# Reading a nanobody interface through its side chains

The target, a bacterial cytoplasmic protein: MDKYDLTAAHEAARFNRDVLEKNSKCGCFYCLKIFSPAEIEEWCPEQDEDEEVTAICPYCGIDAILPESADYPLTDEFLGAMQERWF

The starting nanobody: QVQLVESGGGLVQAGGSLRLSCAASGSDFIFNLMGWYRQAPGKQREVVATSLSNGLTNYADSVKGRFTISRDNDKNTVDLQMNNLKPEDTADYYCRALLARRLYDHESYWGQGTQVTVSS

The two are predicted to dock like this:
Amino acid sequence: MDKYDLTAAHEAARFNRDVLEKNSKCGCFYCLKIFSPAEIEEWCPEQDEDEEVTAICPYCGIDAILPESADYPLTDEFLGAMQERWF
Amino acid sequence: QVQLVESGGGLVQAGGSLRLSCAASGSDFIFNLMGWYRQAPGKQREVVATSLSNGLTNYADSVKGRFTISRDNDKNTVDLQMNNLKPEDTADYYCRALLARRLYDHESYWGQGTQVTVSS
């Protein structure tokens, strides 16, 4: 985990609708589920915005979804480290 | 005030079984997520298993098929049944309870830990 930037990954949980609509894989770092973005049914606005731009996890209801990225692995270990750091 | 109390740790031979229990007190609310985490000497703490209040579970790859998490929302308890234990399962095991609405609106609580030692 030391080689991954957990702060940078945290930023990928917001304003991620456009990215997620083009990805085939994502993960929630609250409940640790790894799944297809096609399962996402709810989106929320971010502060000072009306547009619903951030994904809500269909399994736990928390806005903690990470898109697939070259900057971090979508694994139990990585998602668990994110959960401990940020929750 | 919320307190988490773990029990059930101890020394066991490889291939054996243990059951860990955790009870949350000091609140009437149901946590979104309760789980078990472990830390072996010289390693970072890692998630072992989690259980959502809606019944969904998640397991680390290293324990799938051997460990089973269960929870009782009415009693605010979460248990971990550990079967076919291996020396690499040796660690301090921690109970955790999380309550969240959003990424920026959450609380979490940790237990004090219970030691599990698996001898070969």

The site spans the target's loop residues F29, Y30, C31, Y59, C60 and D63, strand residue L32, and helical residues including H10, Q83 and E84. All structures and binding outcomes here come from computation, not experiment. Numbering runs sequentially along each chain, without an antibody scheme. Mutations are always in the binder, and each variant is compared with the parent sequence, the best design so far.

## The surface around target Y30

Binder L33 in CDR1 rests on target Y30, while CDR2's N54 hydrogen-bonds to the target's Y59 backbone and N58 touches target L32. Is L33I+N54F+N58D going to bind worse?

Prediction: Yes, far worse. No reliable pose emerges. Three contacts change together, so the cause is unresolved.

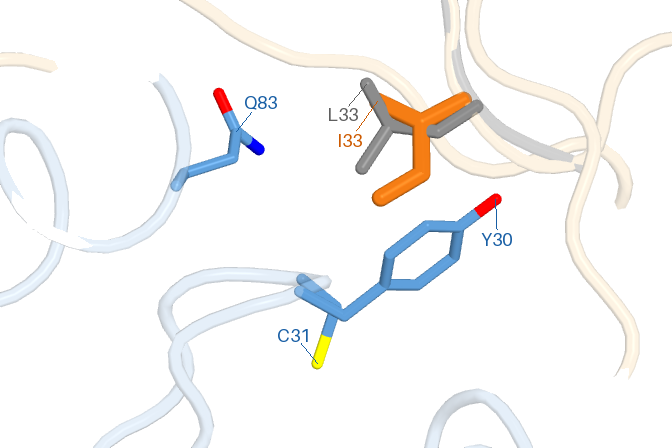
L33I near target Y30, C31 and Q83, with the old side chain gray, the new one orange and target residues blue. Throughout, dashed lines are the polar contacts of just the one model drawn; some don't hold up in repeat predictions, and the text doesn't count them.

CDR2's L52 lies against target C31 and C60; in CDR3, L98 meets target Y30 and Q83, and E107 has no lasting contact. Might L52Y+L98V+E107D make a weaker binder?

Prediction: Not weaker; stronger, in fact, and this becomes the parent sequence. Y52 packs against target Y30 and C31 and hydrogen-bonds to Q83 and the Y30 backbone. V98 keeps the Y30 contact, and D107 stays free. Tyrosine's combination of ring and hydroxyl plausibly helps, though the mutations are not separated.

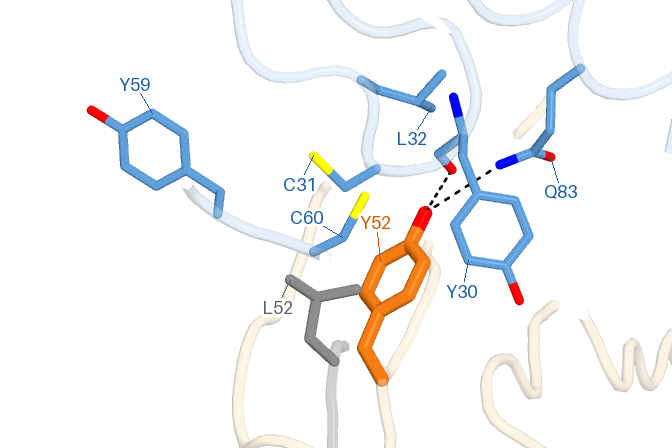
L52Y among target Y30, C31, C60 and Q83.

## CDR3 and neighbouring contacts

CDR3's Y104 lies against target H10 and R14, while binder Y59 (CDR2) and S108 (CDR3) only graze target D76 and F87, respectively. Does Y59H+Y104V+S108G outperform the parent sequence?

Prediction: No, it underperforms badly, with no dependable pose. Lost packing or a looser CDR3 could contribute, but no single mutation can be blamed.

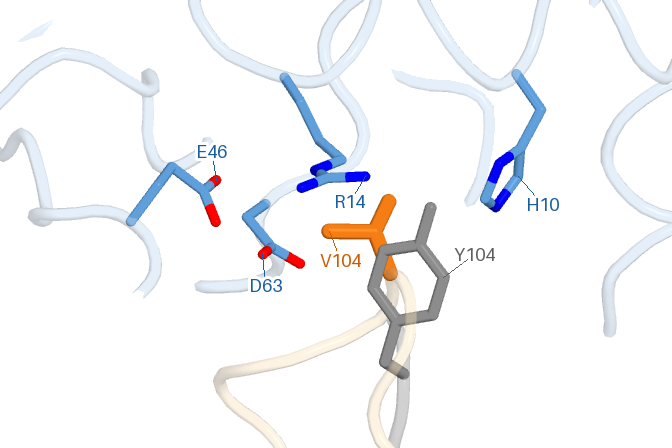
Y104V near target H10 and R14.

CDR3's R96 hydrogen-bonds to target Q83 and the backbones of Q83 and F87. Binder L33 touches target Y30, and Y104 touches target H10 and R14. How does L33I+R96Y+Y104I affect the bound state?

Prediction: It is severely destabilised, and the pose is uncertain. Tyrosine cannot reproduce arginine's array of hydrogen-bond donors, which is one possible cause.

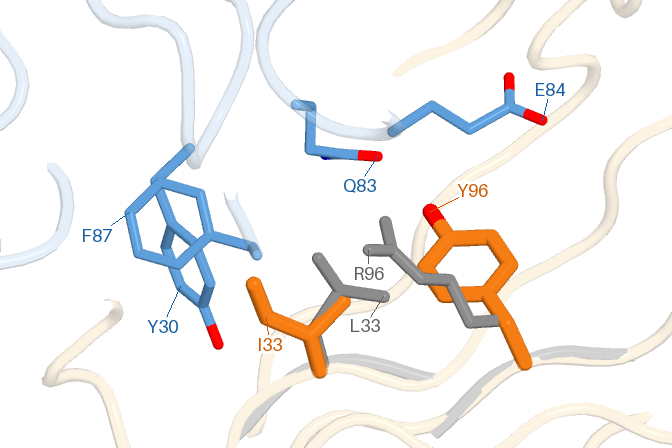
L33I and R96Y overlaid on the parent pose, near target Y30, Q83 and F87.

Binder Y52 engages target Y30, C31 and Q83; CDR3's H106 bonds to the target's W86 backbone and leans on F87. Is Y52N+H106N worth synthesizing for tighter binding?

Prediction: No, it probably binds far worse. The model finds no convincing pose. Asparagine can hydrogen-bond, but may be too small to replace either ring.

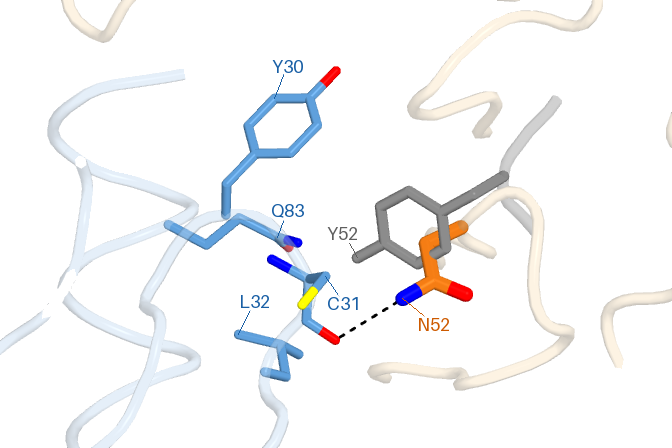
Y52N beside target Y30, C31 and Q83.

## CDR1 and CDR2 along target Y30 to L32

In the parent sequence, binder N58 hydrogen-bonds to the target's C31 backbone and touches L32. Does N58G improve affinity?

Prediction: No, affinity drops sharply. G58 makes no stable contact, and binder N32 loses its packing against target Y30. A side chain here seems to support the neighbouring interface too.

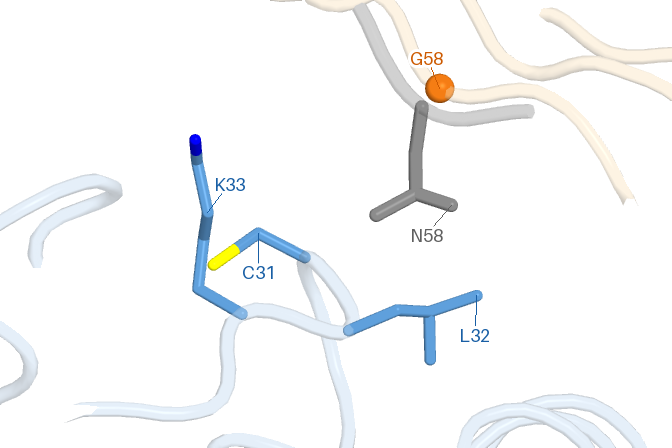
N58G beside target C31 and L32.

CDR1's N32 and L33 both sit against target Y30. Is N32G+L33F going to bind worse?

Prediction: Yes, much worse, without a trustworthy pose. Glycine removes a contacting side chain and phenylalanine adds bulk; either might disturb the fit around the target's ring.

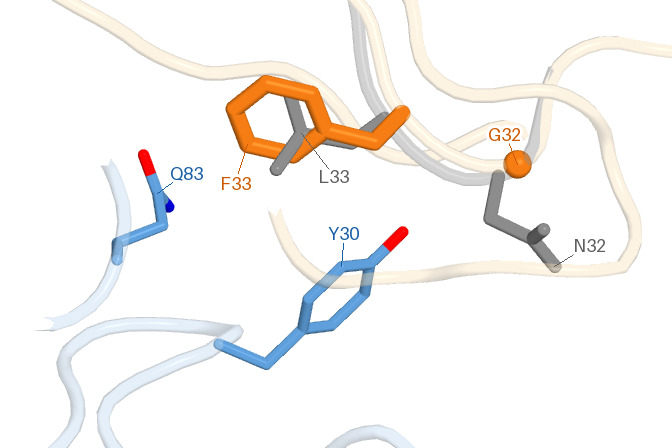
N32G and L33F overlaid on the parent pose, near target Y30 and Q83.

Binder Y52 supplies both packing and hydrogen bonds around target Y30, C31 and Q83. Might Y52K alone weaken binding?

Prediction: Yes, greatly, and no clear pose remains. A flexible, charged lysine probably suits this partly nonpolar spot poorly, where both leucine and tyrosine can pack.

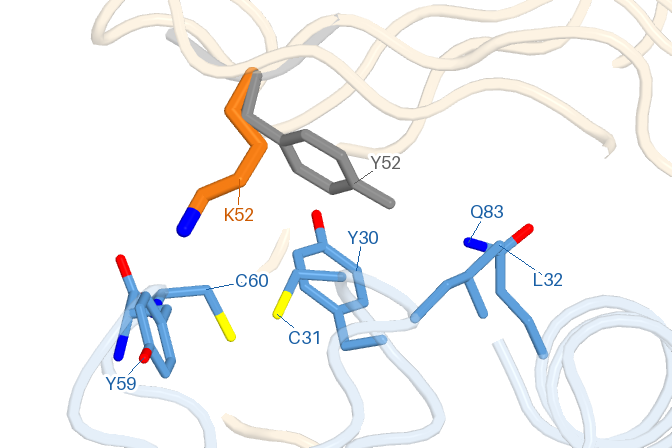
Y52K overlaid on the parent pose, near target Y30, C31 and Q83.

Binder L33 contacts target Y30, and S108 just brushes target F87. Is it correct that L33R+S108G outperforms the parent sequence?

Prediction: Incorrect; it falls far short, with no settled pose. Charge beside target Y30 or extra flexibility in CDR3 could be responsible.

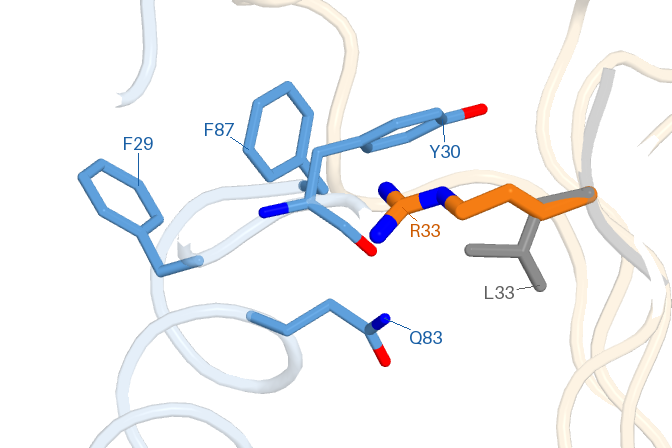
L33R overlaid on the parent pose, near target Y30, Q83 and F87.

CDR2's L56 covers target Y59, binder Y52 meets target Y30, C31 and Q83, and binder Y104 meets target H10 and R14. What does Y52R+L56A+Y104A do to the bound state?

Prediction: It is strongly destabilised and cannot be placed reliably. Arginine may share lysine's difficulty at position 52, but the two alanines also remove packing surface.

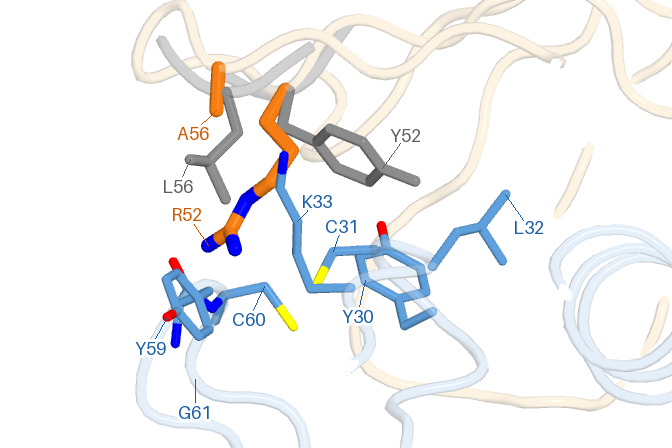
Y52R and L56A overlaid on the parent pose, near target Y30, C31 and Y59.

## The target loop from Y59 to D63

Binder N54 hydrogen-bonds to the backbone of target Y59. Is N54M worth making if the goal is tighter binding?

Prediction: No, it likely binds far worse. M54 touches target C60, and binder R96 and S108 gain contacts with target F87, but binder V47 and N58 both lose target L32. Methionine cannot replace the amide's hydrogen bond, which may hold CDR2 in position.

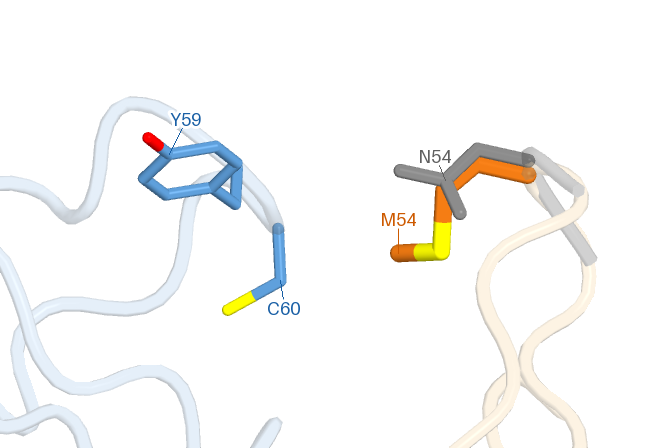
N54M beside target Y59 and C60.

CDR3's L103 nestles among target H10, F29, D63 and F87, its backbone bonding to D63. Binder Y52 contacts target Y30, C31 and Q83. Could you tell me whether Y52W+L103K improves affinity?

Prediction: No, affinity falls steeply, and no credible pose appears. Despite the nearby aspartate, lysine may dislike these aromatic surroundings. Tryptophan could also be too large at position 52.

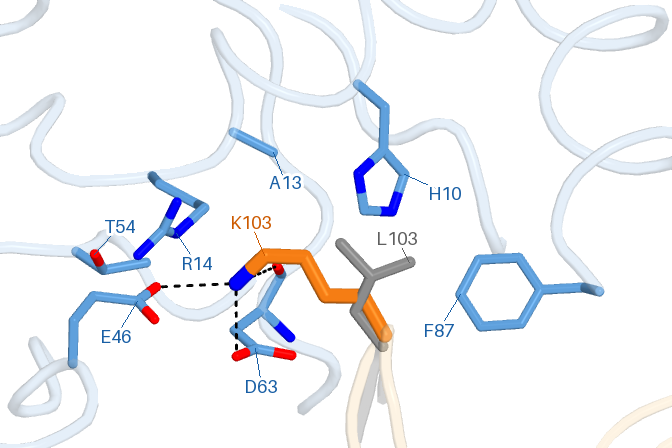
L103K near target H10, D63 and F87.

Binder N54 bonds to the target's Y59 backbone, while S108 makes only glancing contact with target F87. Will N54I+S108P bind worse?

Prediction: Yes, far worse, with the pose unresolved. Isoleucine, like methionine, lacks the amide, and proline may additionally distort CDR3.

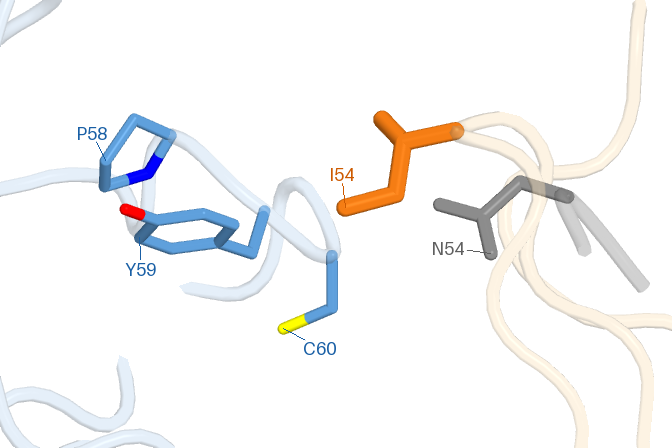
N54I near target P58, Y59 and C60.

## Contacts with target L32, Y30 and H10

Binder N58 touches target L32 and bonds to the C31 backbone. I wonder whether N58Y makes a weaker binder?

Prediction: No, a stronger one, and it becomes the parent sequence. Y58 gives up the hydrogen bond but packs against both target L32 and D76. The larger ring's reach apparently outweighs the lost bond.

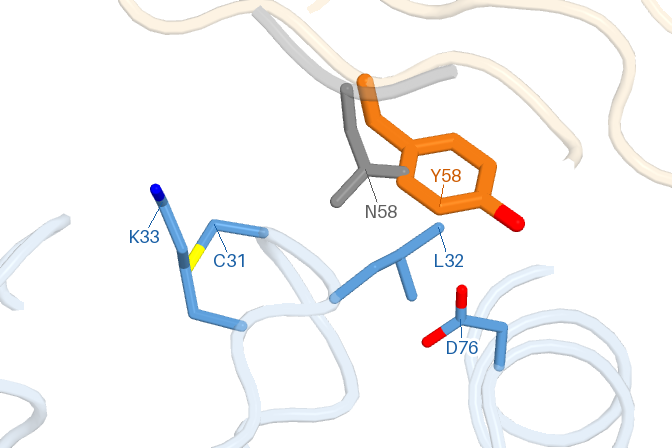
N58Y near target C31, L32 and D76.

Binder L33 still rests against target Y30. Does L33R by itself outperform the parent sequence?

Prediction: No, it underperforms by a wide margin and has no reliable pose. Arginine alone is enough to do this, suggesting that the position suits leucine's compact, nonpolar shape.

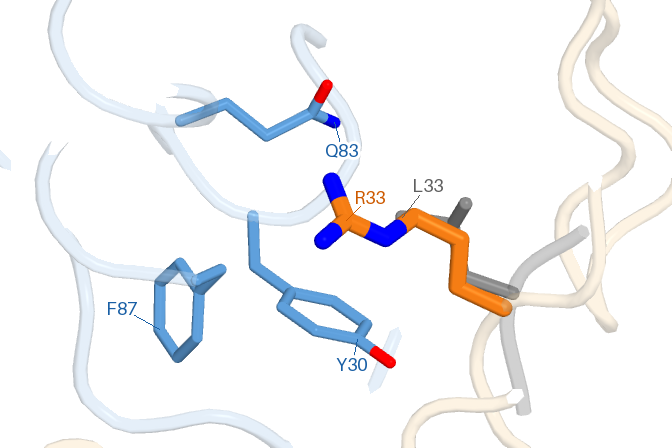
L33R near target Y30, Q83 and F87.

Binder Y104 lies against target H10 and R14 and now hydrogen-bonds to H10; CDR3's L99 has no persistent contact. How would you characterise the impact of L99N+Y104S on the bound state?

Prediction: It is stabilised, and both mutations join the parent sequence. Neither new residue holds a target contact, although binder N32 gains a hydrogen bond to target Y30. The contacts do not readily explain the gain. The ring at 104 is dispensable here, so its loss need not explain the earlier setbacks.

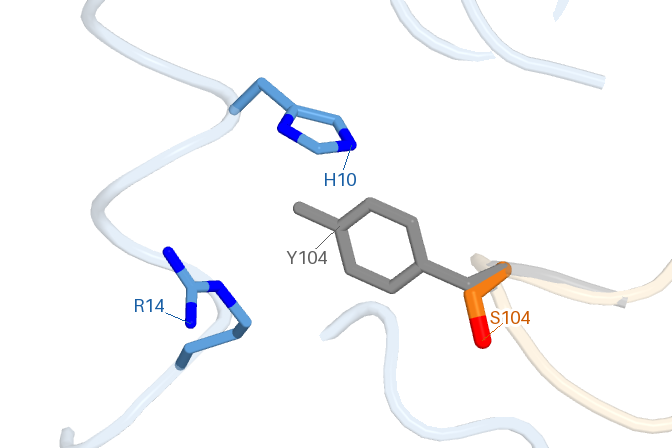
Y104S near target H10 and R14.

Binder Y58 spans target L32 and D76. Is Y58T worth synthesizing for tighter binding?

Prediction: No, it probably binds much worse. T58 only skims target C31 and L32. Binder N32 also loses its packing against target Y30, and R96 loses a hydrogen bond to target Q83. As with glycine, too little reach seems to unsettle contacts elsewhere.

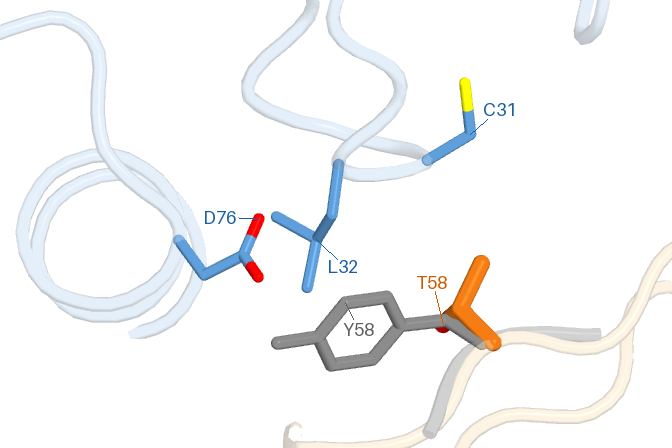
Y58T near target C31, L32 and D76.

## What the target wants

The best design carries L52Y+N58Y+L98V+L99N+Y104S+E107D. It has a confidently modelled interface and is predicted to bind far better than the starting nanobody.

Its sequence: QVQLVESGGGLVQAGGSLRLSCAASGSDFIFNLMGWYRQAPGKQREVVATSYSNGLTYYADSVKGRFTISRDNDKNTVDLQMNNLKPEDTADYYCRAVNARRLSDHDSYWGQGTQVTVSS

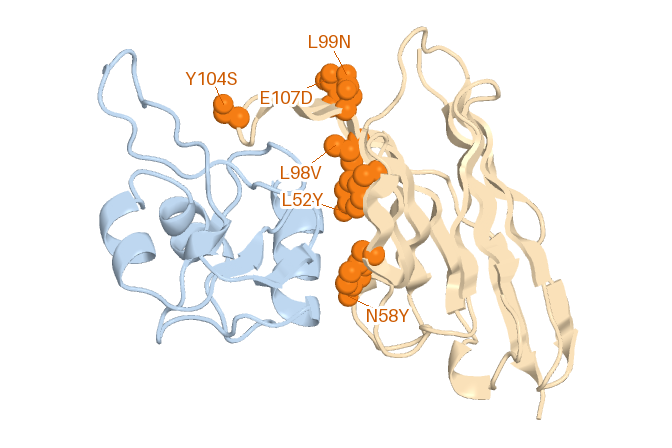
The final complex, with the target pale blue, the binder pale orange and side chains that differ from the start as orange spheres.

The predictions favor surrounding target Y30 with binder N32, L33, Y52, V98 and A100. In CDR2 they favor tyrosine at 52 for packing and hydrogen bonding, asparagine at 54 for the target's Y59 backbone, and tyrosine at 58 to reach target L32 and D76.

The best model also keeps binder R96 bonded to target Q83 and F87, L103 in its aromatic pocket, and H106 against target W86 and F87, although these positions are only changed in combinations. Binder R45 forms a salt bridge with target E84, and R102 does so with target E46 and D63; neither arginine is varied. Positions 99 and 104 can be small and polar, at least together.

The clearest things to avoid, each predicted to weaken binding greatly on its own, are arginine at 33, lysine at 52, methionine at 54, and glycine or threonine at 58.